# Mutations in a nanobody designed against a Lactobacillus DUF1659 domain-containing protein

The target was a DUF1659 domain-containing protein from Lactobacillus.

Target sequence: MKTNLVEQSVKFGFSGAKYKDNLKERTFKNLKLDADAQKVAQVGRALSTLQKDDGLQSAMLIQHHELELDANE

Starting nanobody, numbered sequentially along the chain: QVQLQESGGGLVQAGGSLRLSCAASGTIYRILLMGWYRQAPGKEREFVATIYDDGDIDYADSVKGRFTISRDNAKNTVYLQMNSLKPEDTAVYYCAVLDLLRVTGFSASPYWGQGTQVTVSS

This is the structural model for those sequences.
């Protein structure tokens, strides 16, 4: 069965004492479908570097794939 | 490929106000974060304020209540309104921009401005 990537987002978890429970989650939706996961993670690290007392704790790439019905696999 | 143009610095007496501007131009895809930082002679560069593309704002404790950051997304410009200025605010102020250039094949490093001098006399 063939699938097509149709939507992609990233959710970053940022650590820092200034955040409730030491964690702030930020989601950036509608990433370009050919987005490089390594470069997306580097964006999270760069965001954290521009903040005081902040660190990138996690990054989750969220992908929606459409199944190709009637496609011969 | 992003160029930053800072302006609005100068000499002002304590208690006065200044408004800094930083306009981003060039090959811009999606600016996620804009911020202001400052460096006084002999000191490390310090965080002043940041604003995310959704309007989420953070300030350094030393400027909270006196400084206001804002951005104009149509002009790719960030502003810093500085009120009730003190001599300890004297520094070179730098803007920084993180552009999500194109997440395929492009750098994820921030762009930095050249700085604008703010001097607060007592």
């Amino acid at each position: 069965m063939k699938t097509n990537l149709v939507e992609q987002s990233v959710k970053f978890g940022f650590s820092g004492a200034k955040y409730k429970d030491n964690l702030k989650e930020r989601t950036f939706k509608n990433l370009k479908l050919d987005a490089d996961a390594q470069k997306v993670a580097q964006v999270g690290r760069a965001l954290s570097t521009l903040q005081k007392d902040d660190g990138l704790q996690s990054a989750m790439l969220i992908q929606h794939h459409e199944l190709e019905l009637d496609a011969n696999e | 490929q992003v160029q930053l143009q800072e302006s609005g610095g100068g000499l002002v007496q304590a208690g006065g106000s200044l408004r800094l501007s930083c306009a981003a131009s060039g090959t811009i895809y999606r600016i996620l974060l804009m911020g202001w930082y400052r460096q006084a002679p002999g000191k490390e560069r310090e965080f002043v304020a940041t604003i995310y593309d959704d309007g989420d704002i953070d300030y350094a404790d030393s400027v909270k209540g006196r400084f206001t950051i804002s951005r104009d997304n149509a002009k790719n410009t960030v502003y810093l309104q500085m009120n009730s200025l003190k001599p300890e605010d004297t520094a070179v102020y730098y803007c920084a921009v993180l552009d999500l250039l194109r997440v395929t094949g492009f750098s994820a490093s921030p762009y930095w401005g050249q700085g604008t001098q703010v001097t607060v006399s007592s």

All structures described here were predicted, and all outcomes were computed from the modelled interfaces rather than measured.

## Trial 1: Y29F

Y29F left computed binding about level with that of the starting design, which remained the reference, meaning the best design so far. In CDR1, Y29 had rested against target K32, whereas phenylalanine made no consistent contact. The tyrosine hydroxyl and this contact apparently contributed little.

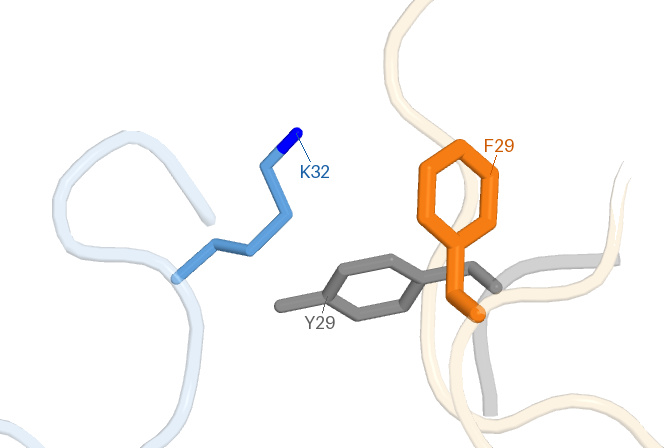
Y29F beside target K32, with the old side chain in gray, the new one in orange and the target residue in blue. Only one of the repeated predictions is pictured each time, with dashes for its possible hydrogen bonds; the text counts only contacts that most of the models share.

## Trial 2: L33F, D56V and P110L

With L33F, D56V and P110L, predicted affinity fell sharply. In the reference, L33 in CDR1 lay against target L47 and L50, P110 in CDR3 also met L50, and D56 in CDR2 formed a salt bridge with target R26. The variant could not be placed reliably, so crowding by phenylalanine and loss of the charge pair were only possible causes.

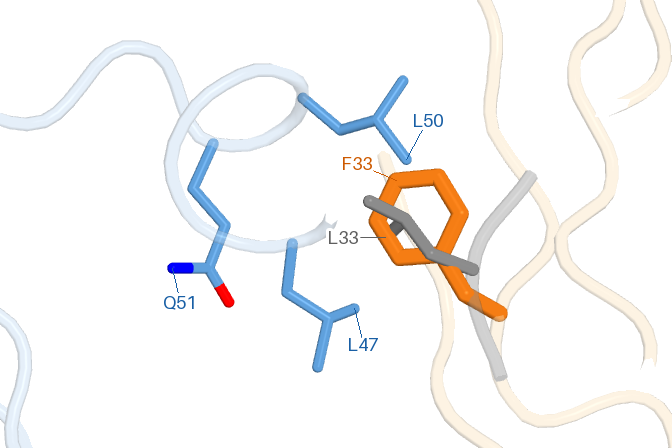
L33F shown with target L47, L50 and Q51.

## Trial 3: Y52T, L100M and T104S

The Y52T, L100M and T104S variant underperformed the reference in silico. At CDR2 position 52, threonine kept a hydrogen bond to target R26 but lost the tyrosine's packing against target F28 and L47. In CDR3, M100 only grazed target L31 and V43, where leucine had packed, and S104 brushed target D34. Looser hydrophobic packing plausibly explained the decline.

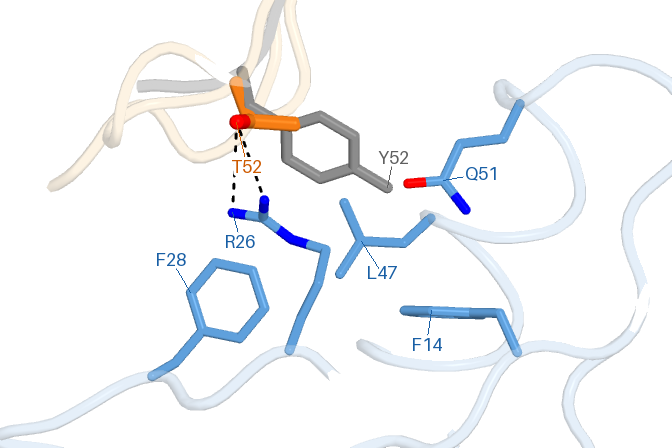
Y52T shown with target F14, R26, F28, L47 and Q51.

## Trial 4: Y52T, D99E and P110I

Y52T, D99E and P110I together raised predicted affinity, and this variant became the reference. I110 reached target A46 as well as L50, which proline had already touched. T52 lay against target R26 and F28 without the tyrosine's hydrogen bond, while CDR3 position 99 still had no lasting contact.

The binder shifted, bringing its F106 onto target V10 and L31 and giving its R30 a hydrogen bond to the backbone of target N30, although some other contacts lapsed. Broader nonpolar coverage may have driven the gain, but no mutation could be credited alone.

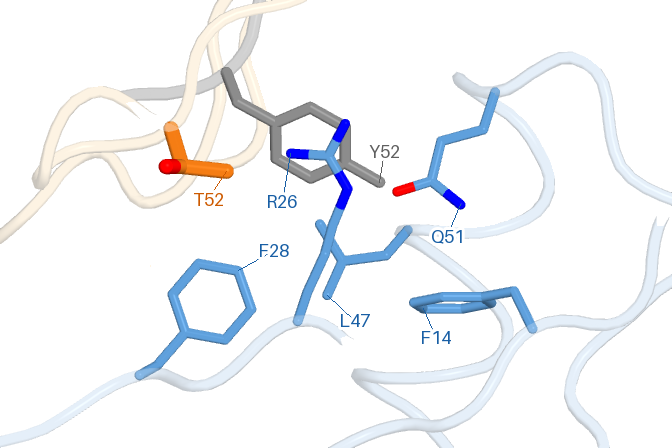
Y52T in this combination, with target F14, R26, F28, L47 and Q51.

## Trial 5: D53G, D56R and Y59W

The CDR2 mutations D53G, D56R and Y59W were predicted to diminish binding greatly. D56 had by now paired with target K24, while D53 and Y59 only skimmed target F28 and K18, respectively. No dependable model of the complex emerged, but an arginine facing that lysine may have turned attraction into repulsion.

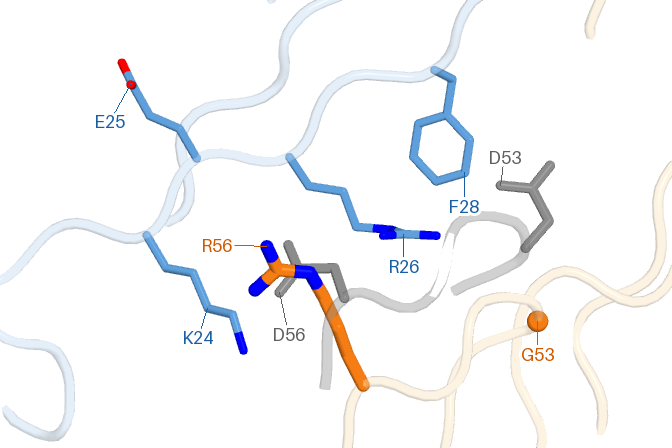
D56R and D53G shown with target K24, E25, R26 and F28.

## Trial 6: A108L

A108L alone sent computed binding far down. In CDR3, A108 had sat against target V43. Leucine kept that contact and added target Q42, but binder F106 came off target V10 and L31, and framework F47 came off target Q51. The larger side chain seemed to act as a wedge, costing better contacts than it made.

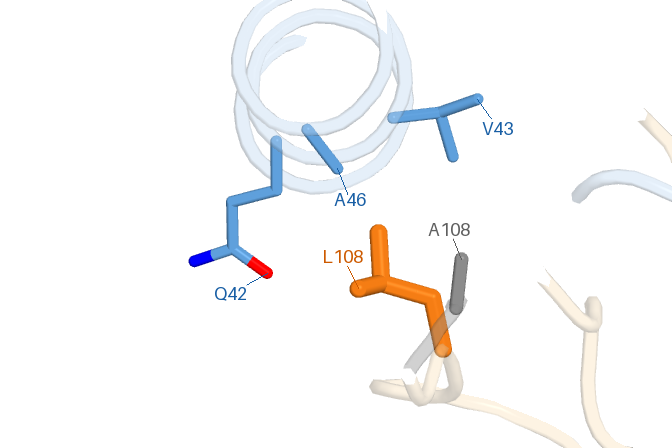
A108L shown with target Q42, V43 and A46.

## Trial 7: R102Y

R102Y was predicted to boost binding and was carried forward. The CDR3 arginine had no stable partner, whereas tyrosine hydrogen-bonded to the backbone of target K29 and lay along target N30 and L31. The binder moved, and its D53 formed a salt bridge with target R26. Binder R30 lost its hydrogen bonds to the target backbone and settled on target F28, near the like-charged R26. Both the new contacts and the removal of a positive charge near a basic surface may have helped.

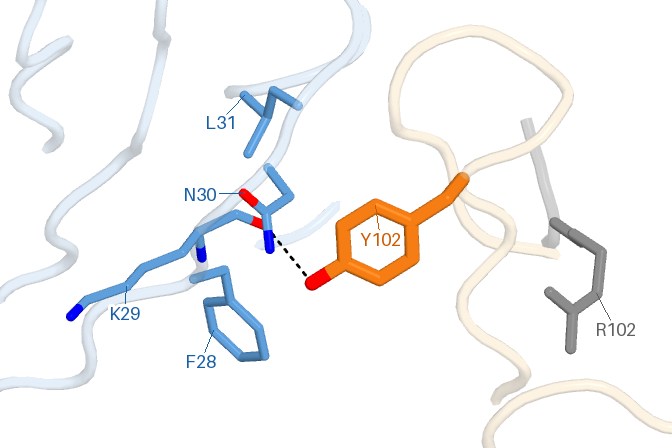
R102Y with target F28, K29, N30 and L31, the earlier binder superposed on the new pose.

## Trial 8: L32P, L33V and L100P

After L32P, L33V and L100P, predicted affinity dropped steeply. These leucines had covered a largely nonpolar patch: binder L32 met target F28, L33 met target L47, L50 and Q51, and L100 met target F28 and V43. The variant's placement was uncertain. Shorter side chains probably covered less of the patch, and the prolines may have distorted CDR1 and CDR3.

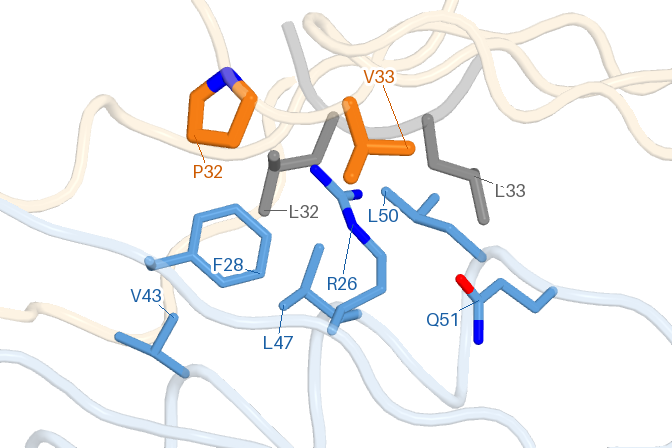
L33V and L32P shown with target R26, F28, V43, L47, L50 and Q51.

## Trial 9: L32V, T50D and L98F

Combining L32V, T50D and L98F gave a variant that greatly underperformed in silico. V32 still touched target F28, and D50 in CDR2 gained a salt bridge with target R26. In CDR3, F98 met target V43 but gave up the leucine's contact with target L50, which binder L33 also lost as the pose changed. The added charge pair apparently could not offset the disturbed packing on the target helix.

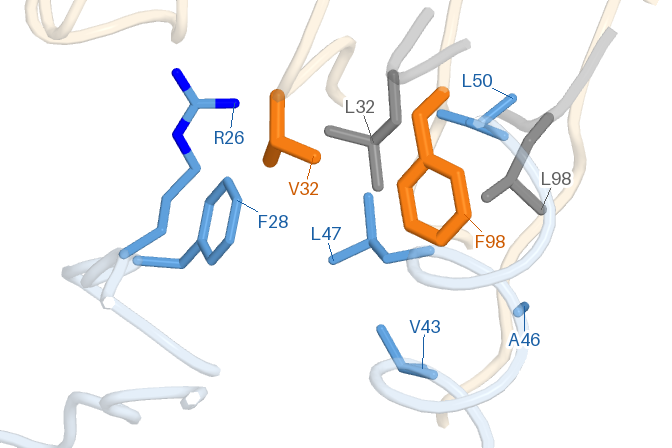
L98F and L32V shown with target R26, F28, V43, A46, L47 and L50.

## Trial 10: R30E, D56N and S109E

With R30E, D56N and S109E, computed binding went up, making this the new reference. Replacing R30 gave up its contact with target F28 but removed a positive charge from beside target R26. N56 traded a salt bridge with target K24 for a hydrogen bond to target Q51. Binder Y37 and T52 gained packing on target L50 and Q51, respectively, while Y102 kept only its contact with target N30.

Neither glutamate had a regular partner. Relief of repulsion and a better overall charge match were plausible explanations, though the mutations were not tested separately.

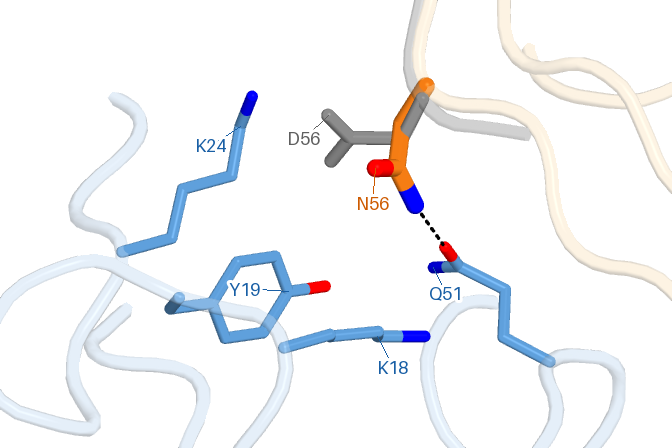
D56N shown with target K18, Y19, K24 and Q51.

## Trial 11: D53Y, Y102E and V103P

D53Y, Y102E and V103P lowered predicted affinity by a wide margin. Y53 lay against target R26 and F28 but could not keep the salt bridge to R26. E102 paired with target K32, while proline, which has no amide hydrogen, lost the backbone hydrogen bond that V103 had made to that lysine. Binder D54 also parted from target K24, and L100 from target F28 and V43. These losses likely outweighed the gains.

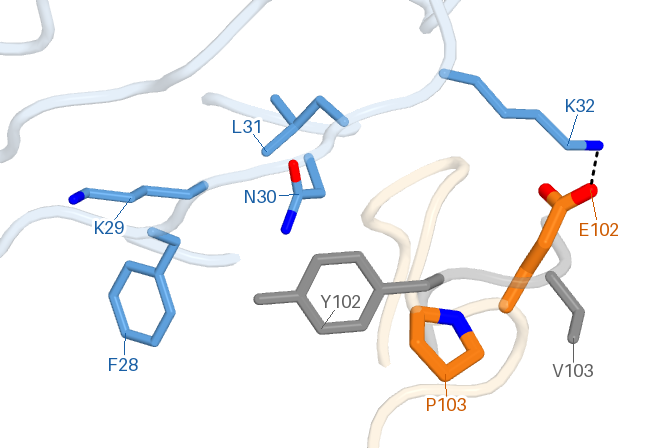
Y102E and V103P shown with target residues F28 to K32.

## Trial 12: L32K

L32K was predicted to diminish binding severely. Lysine retained the contact with target F28 and even reached target L47, but binder L33 lost L47, and binder F47 and T52 lost target Q51. A positive charge was probably costly on this nonpolar patch, with target R26 nearby.

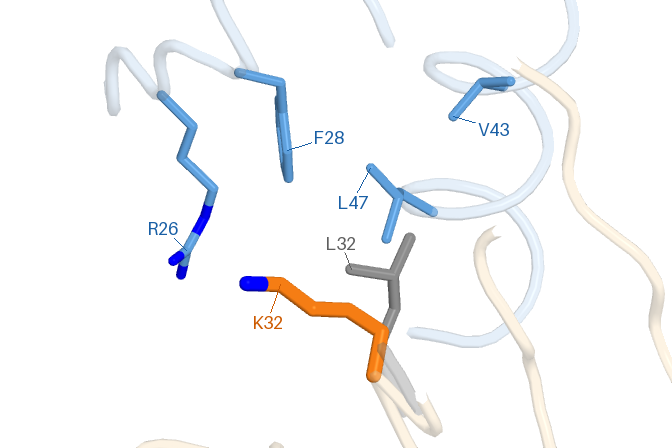
L32K shown with target R26, F28, V43 and L47.

## Trial 13: Y59M, G105R and F106L

When Y59M, G105R and F106L were introduced, computed binding went down sharply. In CDR3, F106 had nestled among target V10, F12, F28, L31, V40 and V43, and leucine no longer reached the strand residues V10, F12 and F28. R105 leaned on target K32 but lacked the glycine's main-chain hydrogen bond to it. A new backbone hydrogen bond from M59 to target K52 seemingly could not compensate.

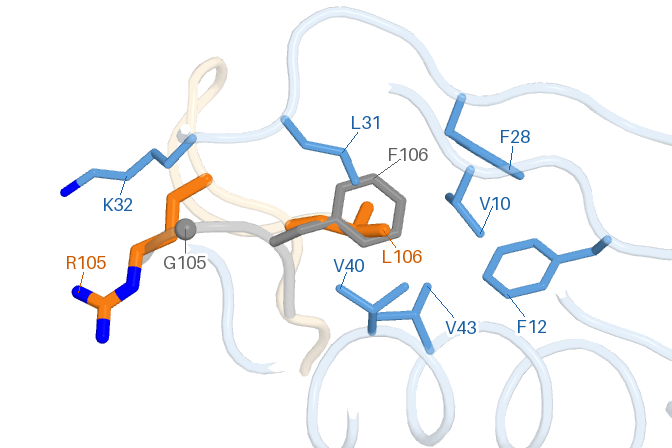
F106L and G105R shown with target V10, F12, F28, L31, K32, V40 and V43.

## Trial 14: D53L, L98P and S107M

The variant bearing D53L, L98P and S107M fell far short of the reference in silico. D53 had paired with target R26, L98 had covered target A46, L47 and L50, and S107 had lightly touched target K39 and V43. Without a trustworthy structure the cause stayed open, although the missing charge and a proline near the base of CDR3 were both candidates.

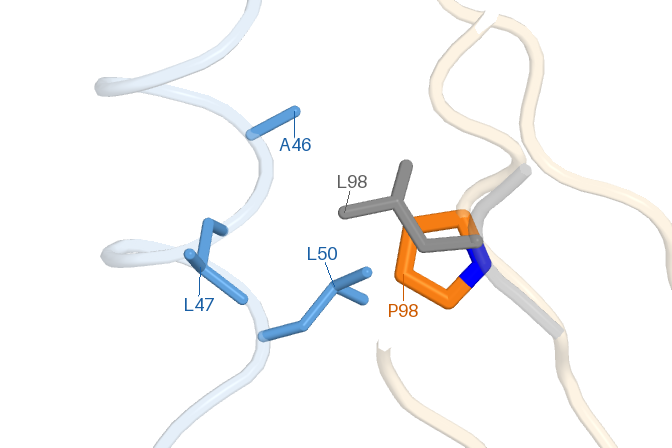
L98P with target A46, L47 and L50, the variant superposed on the earlier pose.

## Trial 15: L98Q

L98Q by itself caused a large fall in predicted affinity. Glutamine still contacted target A46, L47 and L50 and added a hydrogen bond to the A46 backbone. However, binder Y37 lost its packing against target L50, and binder F47 and T52 lost theirs against target Q51. The hydrogen bond probably did not repay the cost of burying a polar amide and unsettling these neighbors.

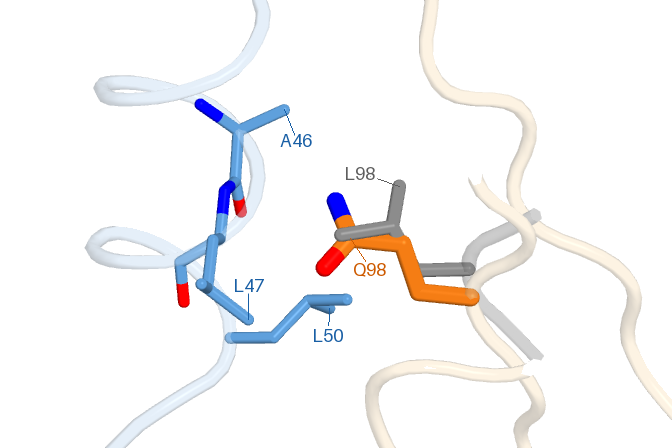
L98Q shown with target A46, L47 and L50.

## Trial 16: L100I, G105Q and F106Y

L100I, G105Q and F106Y drove computed binding far below that of the reference. Y106 lay against target K39, outside the hydrophobic pocket that phenylalanine had filled. I100 kept target V43 but lost target F28, and Q105 lacked the main-chain bond to target K32. The pocket may have been unable to accept a hydroxyl, or the other mutations may have reshaped the loop.

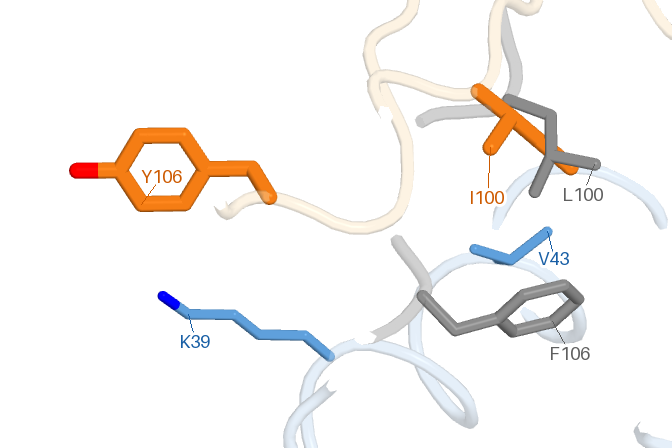
F106Y and L100I with target K39 and V43, the earlier binder superposed on the new pose.

## Trial 17: L33K, L100W and F106A

Together, L33K, L100W and F106A were predicted to diminish binding greatly. They put a charge where L33 had met target L47 and L50, added bulk where L100 had met target F28 and V43, and removed the pocket-filling ring of F106. Any of these could have been harmful, but the modelled complex was too uncertain to interpret.

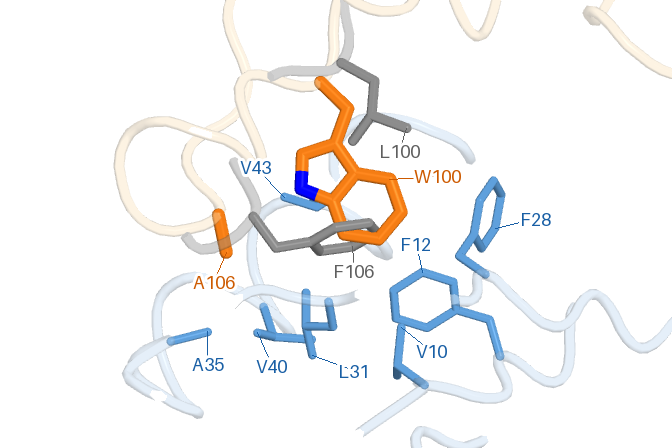
F106A and L100W shown with target V10, F12, F28, L31, A35, V40 and V43.

## The final design and what the predictions favored

The best design came from trial 10 and carried R30E, Y52T, D56N, D99E, R102Y, S109E and P110I. It far outperformed the starting nanobody in silico, and its interface was predicted with confidence.

Final sequence: QVQLQESGGGLVQAGGSLRLSCAASGTIYEILLMGWYRQAPGKEREFVATITDDGNIDYADSVKGRFTISRDNAKNTVYLQMNSLKPEDTAVYYCAVLELLYVTGFSAEIYWGQGTQVTVSS

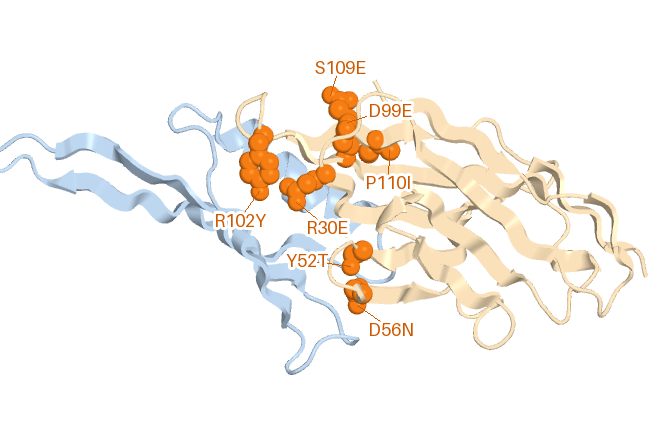
The final complex, with the target in pale blue, the binder in pale orange and side chains that differ from the start as orange spheres.

The predictions favored a closely fitted hydrophobic center. Binder F106 filled the pocket formed by target V10, F12, F28, L31, V40 and V43, while leucines at binder positions 32, 33, 98 and 100 covered target F28 and the helix face from V43 to L50. Binder Y37 and I110 joined them at target L50, and position 108 suited a small alanine.

Around this center, the favored binder was acidic or polar, with D53, D54, D58 and D61 facing target R26, K24, K18 and K52, and N56 bonding to target Q51. In CDR3, tyrosine was preferred to arginine at 102, and the backbone of V103 and G105 held target K32.

Single mutations argued against lysine at binder position 32, glutamine at 98 and leucine at 108, even though each added a contact. Less directly, combined mutations argued against replacing F106 or G105, introducing prolines into the contact loops, and placing positive charge opposite the target's basic residues.